# Fitting a helical minibinder to a CdiI immunity protein

A surface that mixes carboxylates, lysines, aromatic rings and a polar loop poses an awkward chemical problem. A binder must complement closely spaced charges, cover the rings, and replace the hydrogen bonds that polar groups lose when water is displaced. Here that surface belonged to a CdiI immunity protein domain-containing protein from Paenibacillus, and the binder was a 91-residue miniprotein.

Target sequence: MSKSKNLDTYKWFISGYFNISYRWNELEMAINNFIEYEEKKEVEKLLAEVNFIKELGDWEYLRKVNIETAEIYYDEDRNKEFIRIMISVLTEKLKV

Starting binder: DEDEDVDEDSPEGQAIRRLLNRMMRKASKYMLRRVRKRARRHGMDRAGKRALVDQRLRHFMARKIEVYGHGRVARKVRRKYRRKLYAAVDQ

Co-folded model of the target and the binder:
Amino acid sequence: MSKSKNLDTYKWFISGYFNISYRWNELEMAINNFIEYEEKKEVEKLLAEVNFIKELGDWEYLRKVNIETAEIYYDEDRNKEFIRIMISVLTEKLKV
Amino acid sequence: DEDEDVDEDSPEGQAIRRLLNRMMRKASKYMLRRVRKRARRHGMDRAGKRALVDQRLRHFMARKIEVYGHGRVARKVRRKYRRKLYAAVDQ
Repeated sequence: MSKSKNLDTYKWFISGYFNISYRWNELEMAINNFIEYEEKKEVEKLLAEVNFIKELGDWEYLRKVNIETAEIYYDEDRNKEFIRIMISVLTEKLKV
Repeated sequence: DEDEDVDEDSPEGQAIRRLLNRMMRKASKYMLRRVRKRARRHGMDRAGKRALVDQRLRHFMARKIEVYGHGRVARKVRRKYRRKLYAAVDQ
């Protein structure tokens, strides 16, 4: 499986940029920090990975990934909203 | 105020140290992968890889100091992981 398929970029984001030290209203700030410090190619990979998560629709899998990677304990509805917001913000920020 | 942190051997200091180590242990493995990937893409030498590690660690820990305080504890954890990541990227 490619690194994109193993959600490596997503896992880096939630462990290094948006983790339990951040409040919900700071998610866009964390995304902006990721964009500032990472190359555009990595930002594009993050967007591709969160789109893949949404298309996969396996929210129990995402719940386990979030807990294991970053100790983020969201219920299914909050995880869906988290992914929706990430896609929205990343899509807007990547417009050329 | 960072230099006048709560005693690091106190229960609070020890709890913050354990938390920061736990978070950093999880983040550092992905950080290492990211540094290696960028280094390969751009042909970075050792100094460049080390600088990238420093940048990532400073960003990570600045937020932890802001949220939890305990700057002395956070800087010790940062130095520990800098050493580990330097050794790994020097390979």

All structures and binding effects described here were computed, and none was measured.

The binder's first helix ran past target Trp12 and the acidic Asp8, Glu38, Glu39 and Glu42. Its second helix met target Tyr17, Tyr37 and the loop from Asn19 to Tyr22. Each step swapped binder residues in the parent sequence, meaning the best design up to that point.

## 1. Arg41→Glu

In silico, Arg41→Glu lowered affinity sharply. This first-helix arginine had formed salt bridges with target Glu39 and Glu42, despite the target's nearby Lys41 and Lys45. The variant could not be placed reliably, but reversing the charge probably turned those attractions into repulsion.

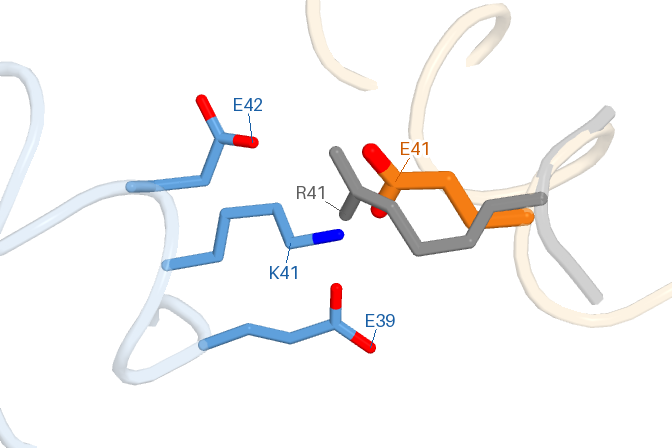
Arg41→Glu is overlaid on the parent's pose, with the old side chain gray, the new one orange, and target Glu39, Lys41 and Glu42 blue. These views use one predicted model apiece and draw its polar contacts as dashes; some don't hold up in repeat predictions, and the text doesn't count them.

## 2. Tyr30→Arg/Phe60→Leu

Predicted affinity following Tyr30→Arg/Phe60→Leu fell far below the parent's. Binder Tyr30 had rested against target Lys11, Trp12 and Thr69, while Phe60, on the second helix, covered target Gly16. No dependable complex emerged, and the loss of either flat ring could have been responsible.

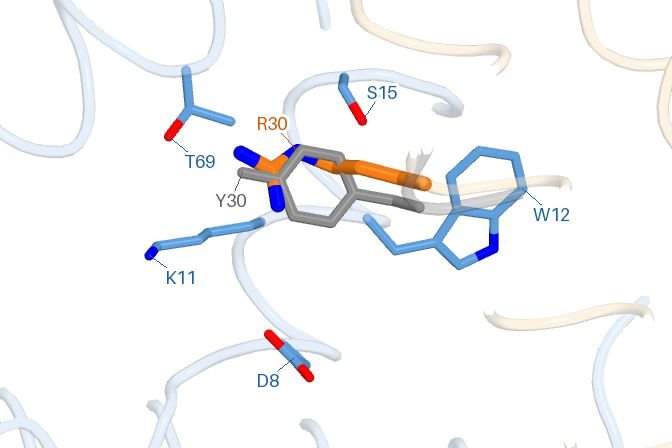
Tyr30→Arg is shown with target Lys11, Trp12 and Thr69.

## 3. Lys26→Leu/Ala27→Lys/Arg38→Gln/Arg63→Lys

With Lys26→Leu/Ala27→Lys/Arg38→Gln/Arg63→Lys, the modelled hold on the target loosened greatly. Glutamine lacked the charge that had paired binder Arg38 with target Glu38 and Glu39, and a long lysine replaced the alanine against target Ser15. Both were plausible liabilities, but the geometry was uncertain and no swap could be singled out.

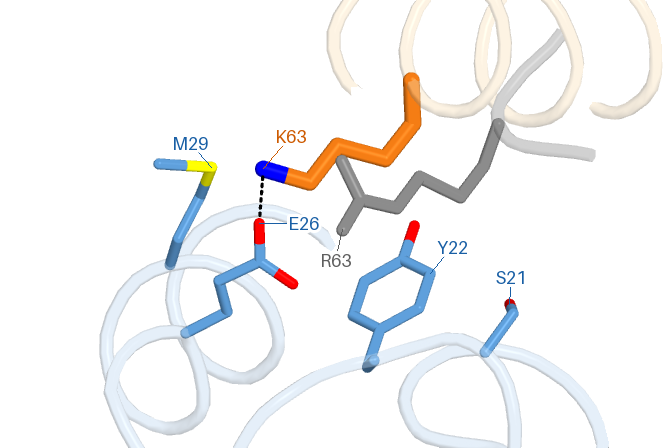
Arg63→Lys is shown with target Ser21, Tyr22 and Glu26.

## 4. Arg22→Pro/Lys64→Phe

The binder with Arg22→Pro/Lys64→Phe was predicted to underperform the parent sequence by a wide margin. Binder Arg22 had paired with target Glu71, and binder Lys64 had hydrogen-bonded to target Asn19 and Ser21. Neither replacement offered that chemistry, and proline may also have disturbed the first helix. The binding mode remained unresolved.

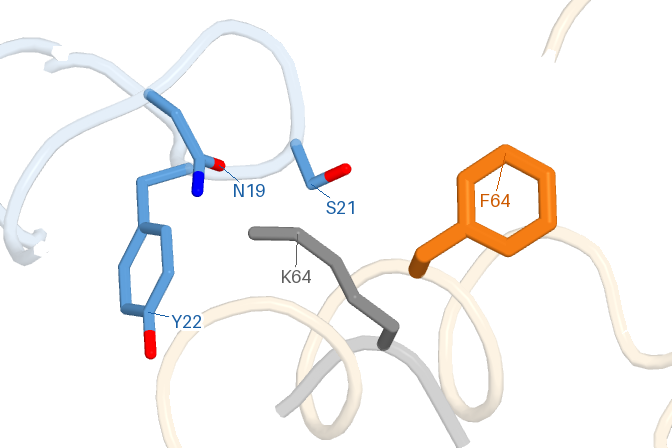
Lys64→Phe is shown with target Asn19, Ser21 and Tyr22.

## 5. Met23→Lys/His59→Met

In silico, Met23→Lys/His59→Met lowered affinity. Binder Met59 preserved the histidine's packing against target Tyr17 and Tyr37. Binder Lys23, however, only grazed the surface where methionine had lain on target Asn19 and Ile20, and binder Arg63 lost its hydrogen bond to the target's Ser21 backbone. The loop perhaps fitted less well overall, although other binder residues now reached target Ile20.

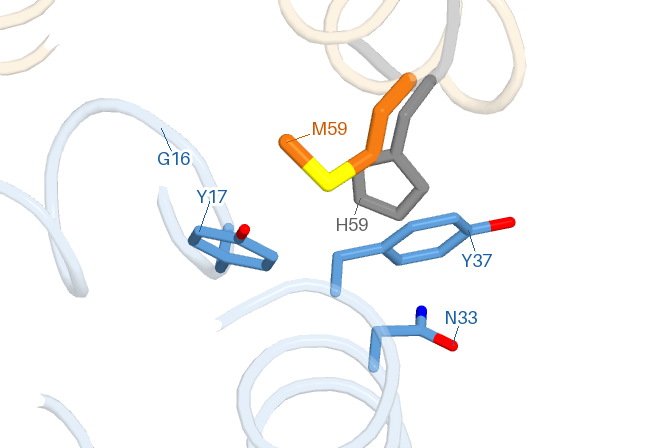
His59→Met is shown with target Tyr17 and Tyr37.

## 6. Arg63→Leu

Computed affinity decreased steeply following Arg63→Leu. From the second helix, arginine had bonded to the backbone of target Ser21, leaned on target Tyr22 and paired with target Glu26. No trustworthy arrangement was found for the variant, suggesting that hydrocarbon alone could not replace the long, charged side chain.

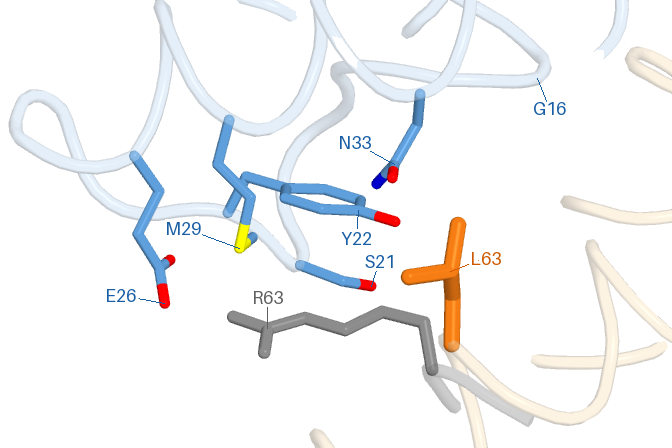
Arg63→Leu is overlaid on the parent's pose near target Ser21, Tyr22 and Glu26.

## 7. Met31→Gln/Lys37→Glu/Arg38→Glu/Arg41→Val

With Met31→Gln/Lys37→Glu/Arg38→Glu/Arg41→Val, the predicted hold loosened severely. These swaps stripped positive charge from the stretch facing target Glu38, Glu39 and Glu42, and made a partner of target Trp12 polar. Charge mismatch was a likely cause, though there was no reliable structure to confirm it.

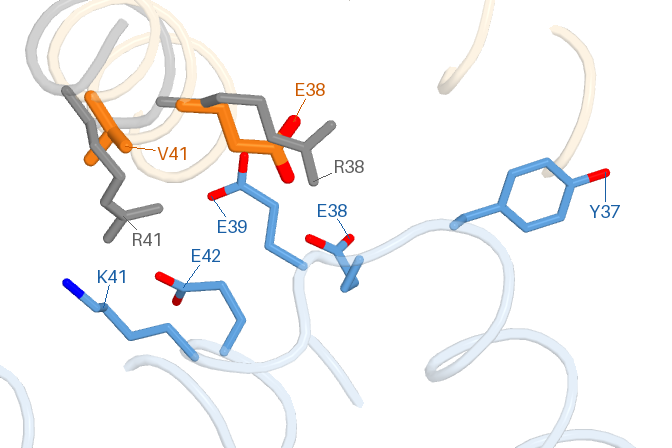
Arg38→Glu/Arg41→Val is overlaid on the parent's pose near target Glu38, Glu39 and Glu42.

## 8. Met23→Gln/Lys37→Arg/Arg56→Lys/Lys64→Gln

The binder with Met23→Gln/Lys37→Arg/Arg56→Lys/Lys64→Gln roughly matched the parent in predicted affinity and was not kept. Binder Arg37 gained a salt bridge to target Asp8. Binder Lys56 still paired with target Glu38 but left target Trp12, and binder Gln64 bonded only to target Ser21. Gains and losses may have cancelled.

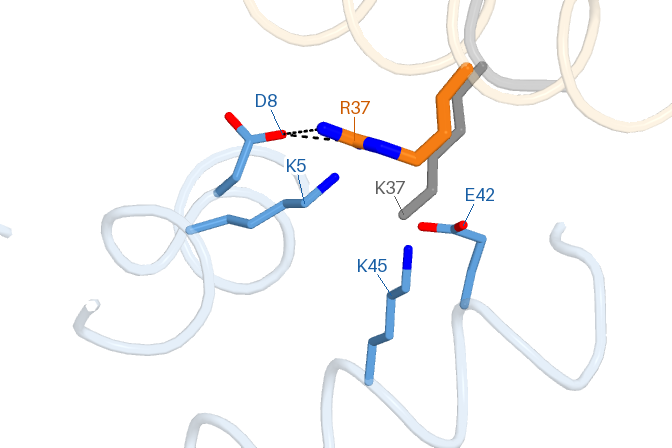
Lys37→Arg is shown with target Asp8, Glu42 and Lys45.

## 9. Arg41→Tyr

In silico, Arg41→Tyr lowered affinity drastically and left the binder's placement in doubt. Tyrosine brought no negative charge, so simply losing the salt bridges to target Glu39 and Glu42 may have been enough, although the ring's bulk could also have mattered.

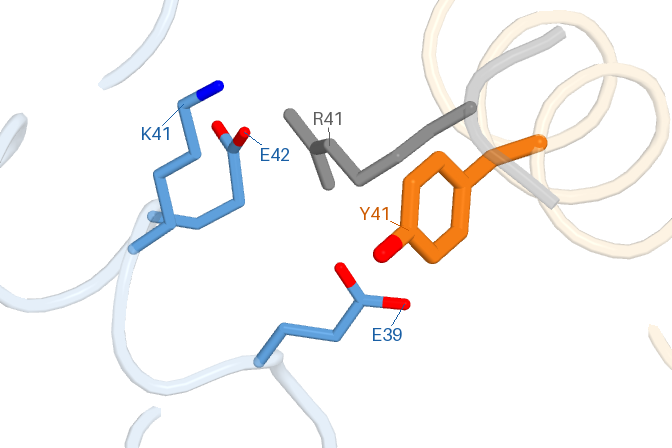
Arg41→Tyr is shown with target Glu39, Lys41 and Glu42.

## 10. Met23→Gln

Predicted affinity was about maintained following Met23→Gln, and the parent stayed. Glutamine kept contact with target Ile20 but not Asn19, while binder Phe60 slipped off target Gly16. The position apparently tolerated a neutral polar side chain of similar length.

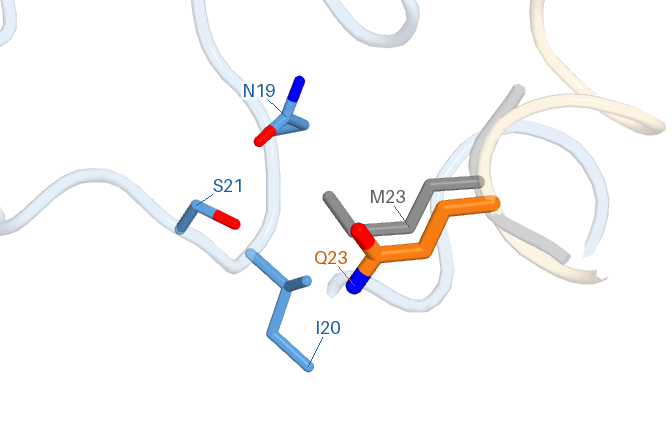
Met23→Gln is shown with target Asn19, Ile20 and Ser21.

## 11. Met31→Tyr/Arg56→Met/Lys64→Arg/Tyr68→Gln

With Met31→Tyr/Arg56→Met/Lys64→Arg/Tyr68→Gln, the modelled hold loosened. Binder Arg64 bonded to the target backbone from Ile20 to Tyr22 but approached the target's like-charged Arg23. Binder Met56 gave up the salt bridge to target Glu38, and binder Gln68 found no lasting partner. The new hydrogen bonds seemingly did not cover these costs.

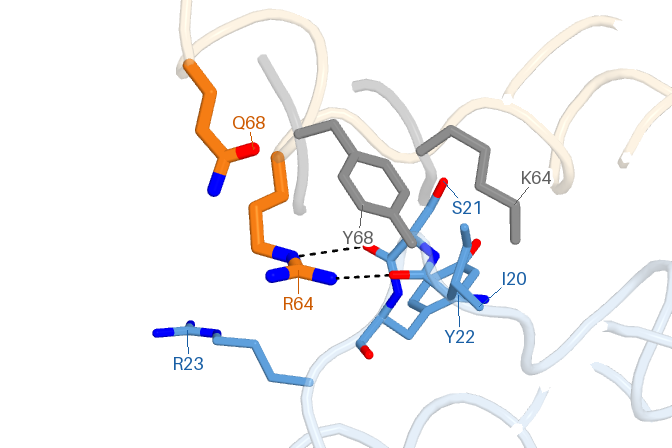
Lys64→Arg/Tyr68→Gln is shown near target Ile20 through Arg23, with the parent overlaid on the new pose.

## 12. Lys64→Gln

The binder with Lys64→Gln was predicted to outbind the parent by far, and it became the parent sequence. Glutamine kept the hydrogen bond to target Ser21 while losing the packing there and the bond to target Asn19. These contacts did not explain the gain, though a neutral amide may have been cheaper to withdraw from water. The same swap had appeared in step 8, where its companions perhaps masked the benefit.

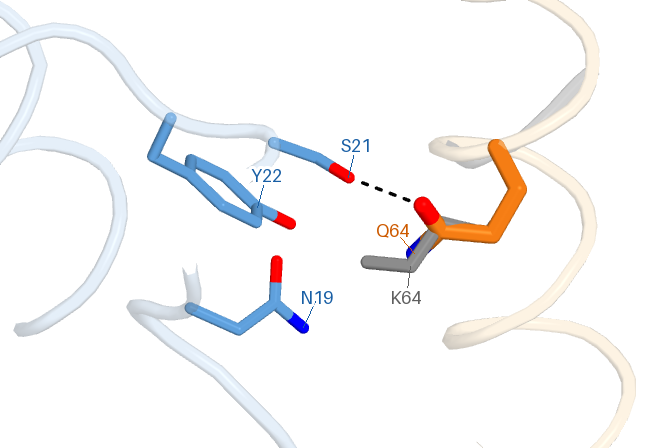
Lys64→Gln is shown with target Asn19, Ser21 and Tyr22.

## 13. Arg38→Lys/Arg41→Glu

In silico, Arg38→Lys/Arg41→Glu lowered affinity greatly. Binder Lys38 lost arginine's hydrogen bond to the target's Tyr37 backbone and merely brushed target Glu39. Binder Glu41 did pair with target Lys41, but it also sat beside target Glu39. Satisfying the lysine appeared a poor trade for abandoning the acids.

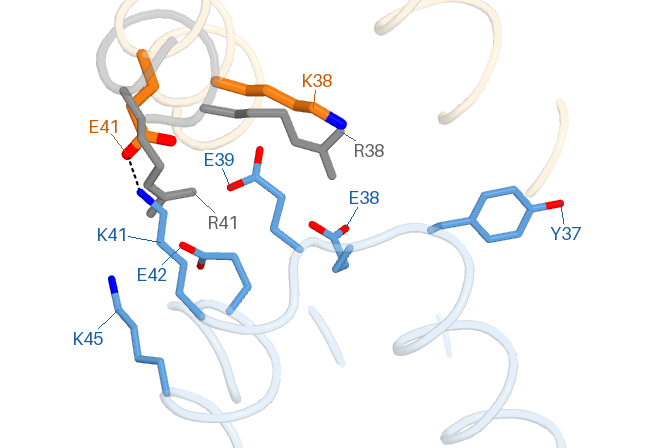
Arg38→Lys/Arg41→Glu is shown with target Tyr37, Glu39, Lys41 and Glu42.

## 14. Ala27→Val/His59→Arg

Computed affinity increased following Ala27→Val/His59→Arg, and both swaps were carried forward. Valine retained the contact with target Ser15 and extended to target Trp12. Arginine stayed against target Tyr17 and Tyr37 and added a hydrogen bond to the target's Gly16 backbone. Either the extra packing or the longer polar reach could have helped.

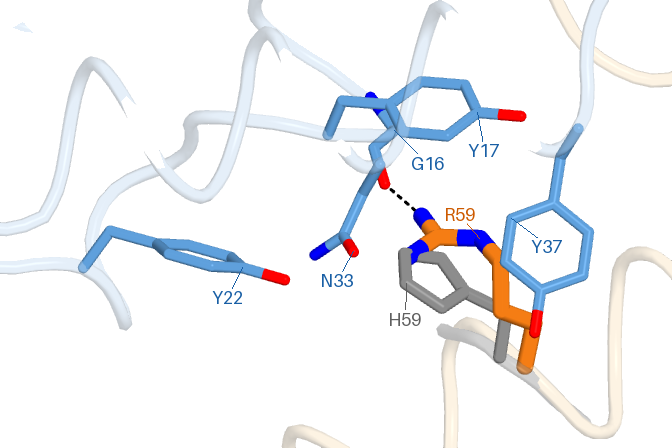
His59→Arg is shown with target Gly16, Tyr17 and Tyr37.

## 15. Met23→Tyr/Val27→Met/Arg41→Asn/Tyr68→Lys

With Met23→Tyr/Val27→Met/Arg41→Asn/Tyr68→Lys, the predicted hold loosened sharply, and no convincing complex was obtained. Larger side chains may have crowded target Asn19 and Trp12, and the ring against target Ser21 was gone. Given steps 1 and 9, removing binder Arg41 was also a strong suspect.

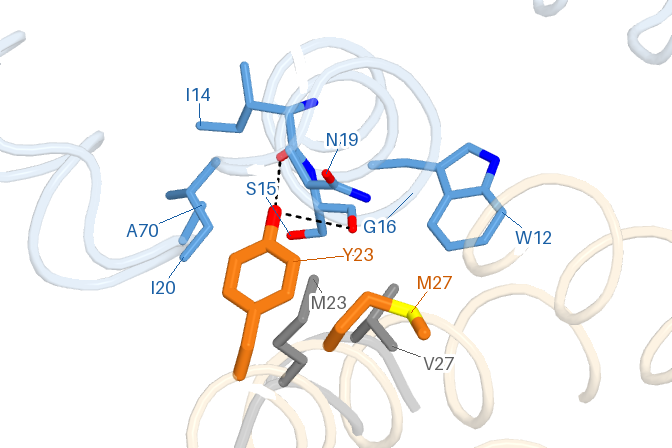
Met23→Tyr/Val27→Met is shown with target Trp12, Ser15 and Asn19.

## 16. Gln64→Ser

The binder with Gln64→Ser fell far short of the parent in predicted affinity, and its orientation was uncertain. Serine was also neutral and polar, but probably too short to reproduce glutamine's hydrogen bond to target Ser21. Removing charge therefore seemed insufficient by itself at this position.

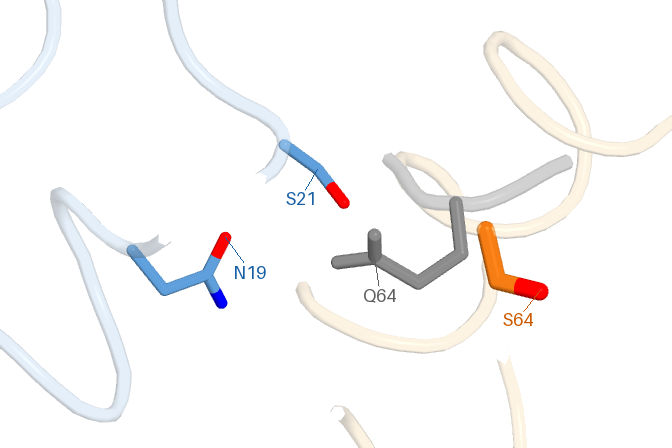
Gln64→Ser is shown with target Asn19 and Ser21.

## 17. Lys26→Gly/Lys37→Arg/Gln55→Phe/Arg63→Lys

In silico, Lys26→Gly/Lys37→Arg/Gln55→Phe/Arg63→Lys raised affinity, and the set entered the parent sequence. Binder Phe55 settled against target Tyr37, which glutamine had hardly reached, and binder Arg37 paired with target Asp8 in place of Glu42. Binder Lys63 lost a backbone hydrogen bond but kept the salt bridge to target Glu26. Together, the changes apparently outweighed the contacts with target Glu68 and Glu71 that glycine surrendered, though no swap could claim the credit alone.

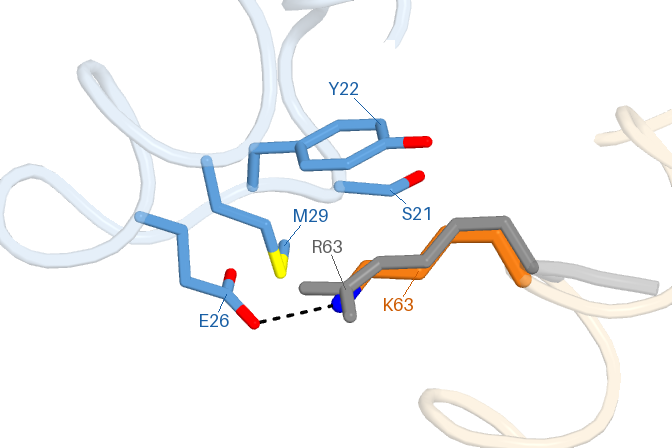
Arg63→Lys is shown with target Ser21, Tyr22 and Glu26.

## 18. Arg22→Lys

Predicted affinity was essentially maintained following Arg22→Lys, which was not adopted. Lysine reproduced both the packing and the salt bridge with target Glu71, suggesting that either cation could serve here.

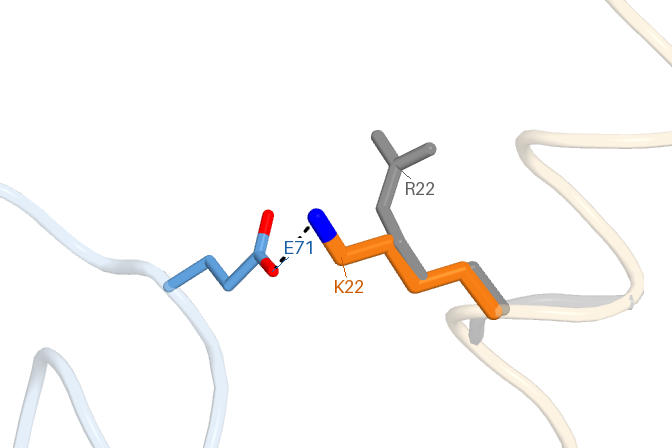
Arg22→Lys is shown with target Glu71.

## 19. Arg22→Tyr/Arg34→Lys/Arg38→Lys/Lys63→Ala

With Arg22→Tyr/Arg34→Lys/Arg38→Lys/Lys63→Ala, the modelled hold loosened greatly. Tyrosine and alanine removed the charged partners of target Glu71 and Glu26. The lysines preserved charge near target Asp8, Glu42 and Glu38 but lacked arginine's broad hydrogen-bonding head. Without a credible structure, these possible causes could not be separated.

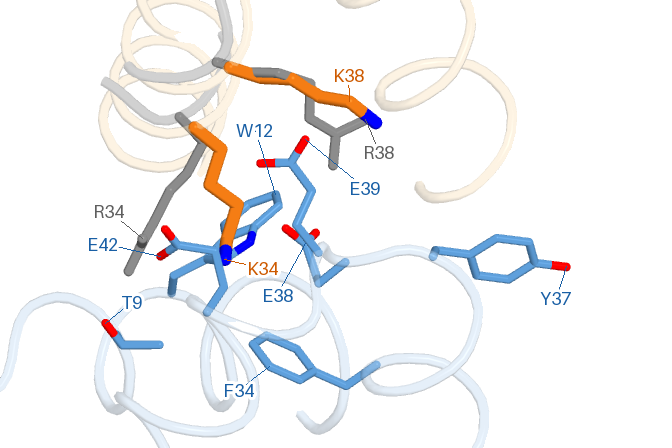
Arg34→Lys/Arg38→Lys is overlaid on the parent's pose near target Trp12, Tyr37, Glu38 and Glu42.

## What the target wants from a binder

The best design came from step 17 and carried Lys26→Gly/Ala27→Val/Lys37→Arg/Gln55→Phe/His59→Arg/Arg63→Lys/Lys64→Gln. It was predicted to bind far better than the starting binder, with a confidently modelled interface.

Final binder: DEDEDVDEDSPEGQAIRRLLNRMMRGVSKYMLRRVRRRARRHGMDRAGKRALVDFRLRRFMAKQIEVYGHGRVARKVRRKYRRKLYAAVDQ

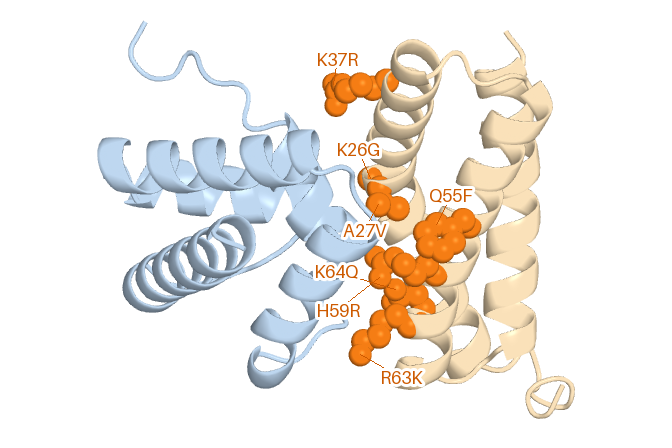
The final complex is shown with the target pale blue, the binder pale orange, and side chains that differ from the start as orange spheres.

On the first helix, the predictions favored arginines at binder positions 33, 34, 37, 38 and 41, facing target Asp8, Glu38, Glu39 and Glu42. The evidence was firmest for position 41, while the others were changed only in groups or left untested. Beside them, binder Val27, Tyr30 and Met31 supplied nonpolar cover for target Trp12.

On the second helix, the favored design placed Phe55 and Arg59 against the target's tyrosines and Arg56 beside target Glu38. Binder position 63 appeared to need a long cation for target Glu26. At position 64, glutamine facing target Ser21 gave the clearest predicted gain from a single swap.

The predictions tolerated lysine at binder position 22 and glutamine at 23. They argued against acidic or neutral replacements at 41, an uncharged side chain at 63, and shortening 64 to serine.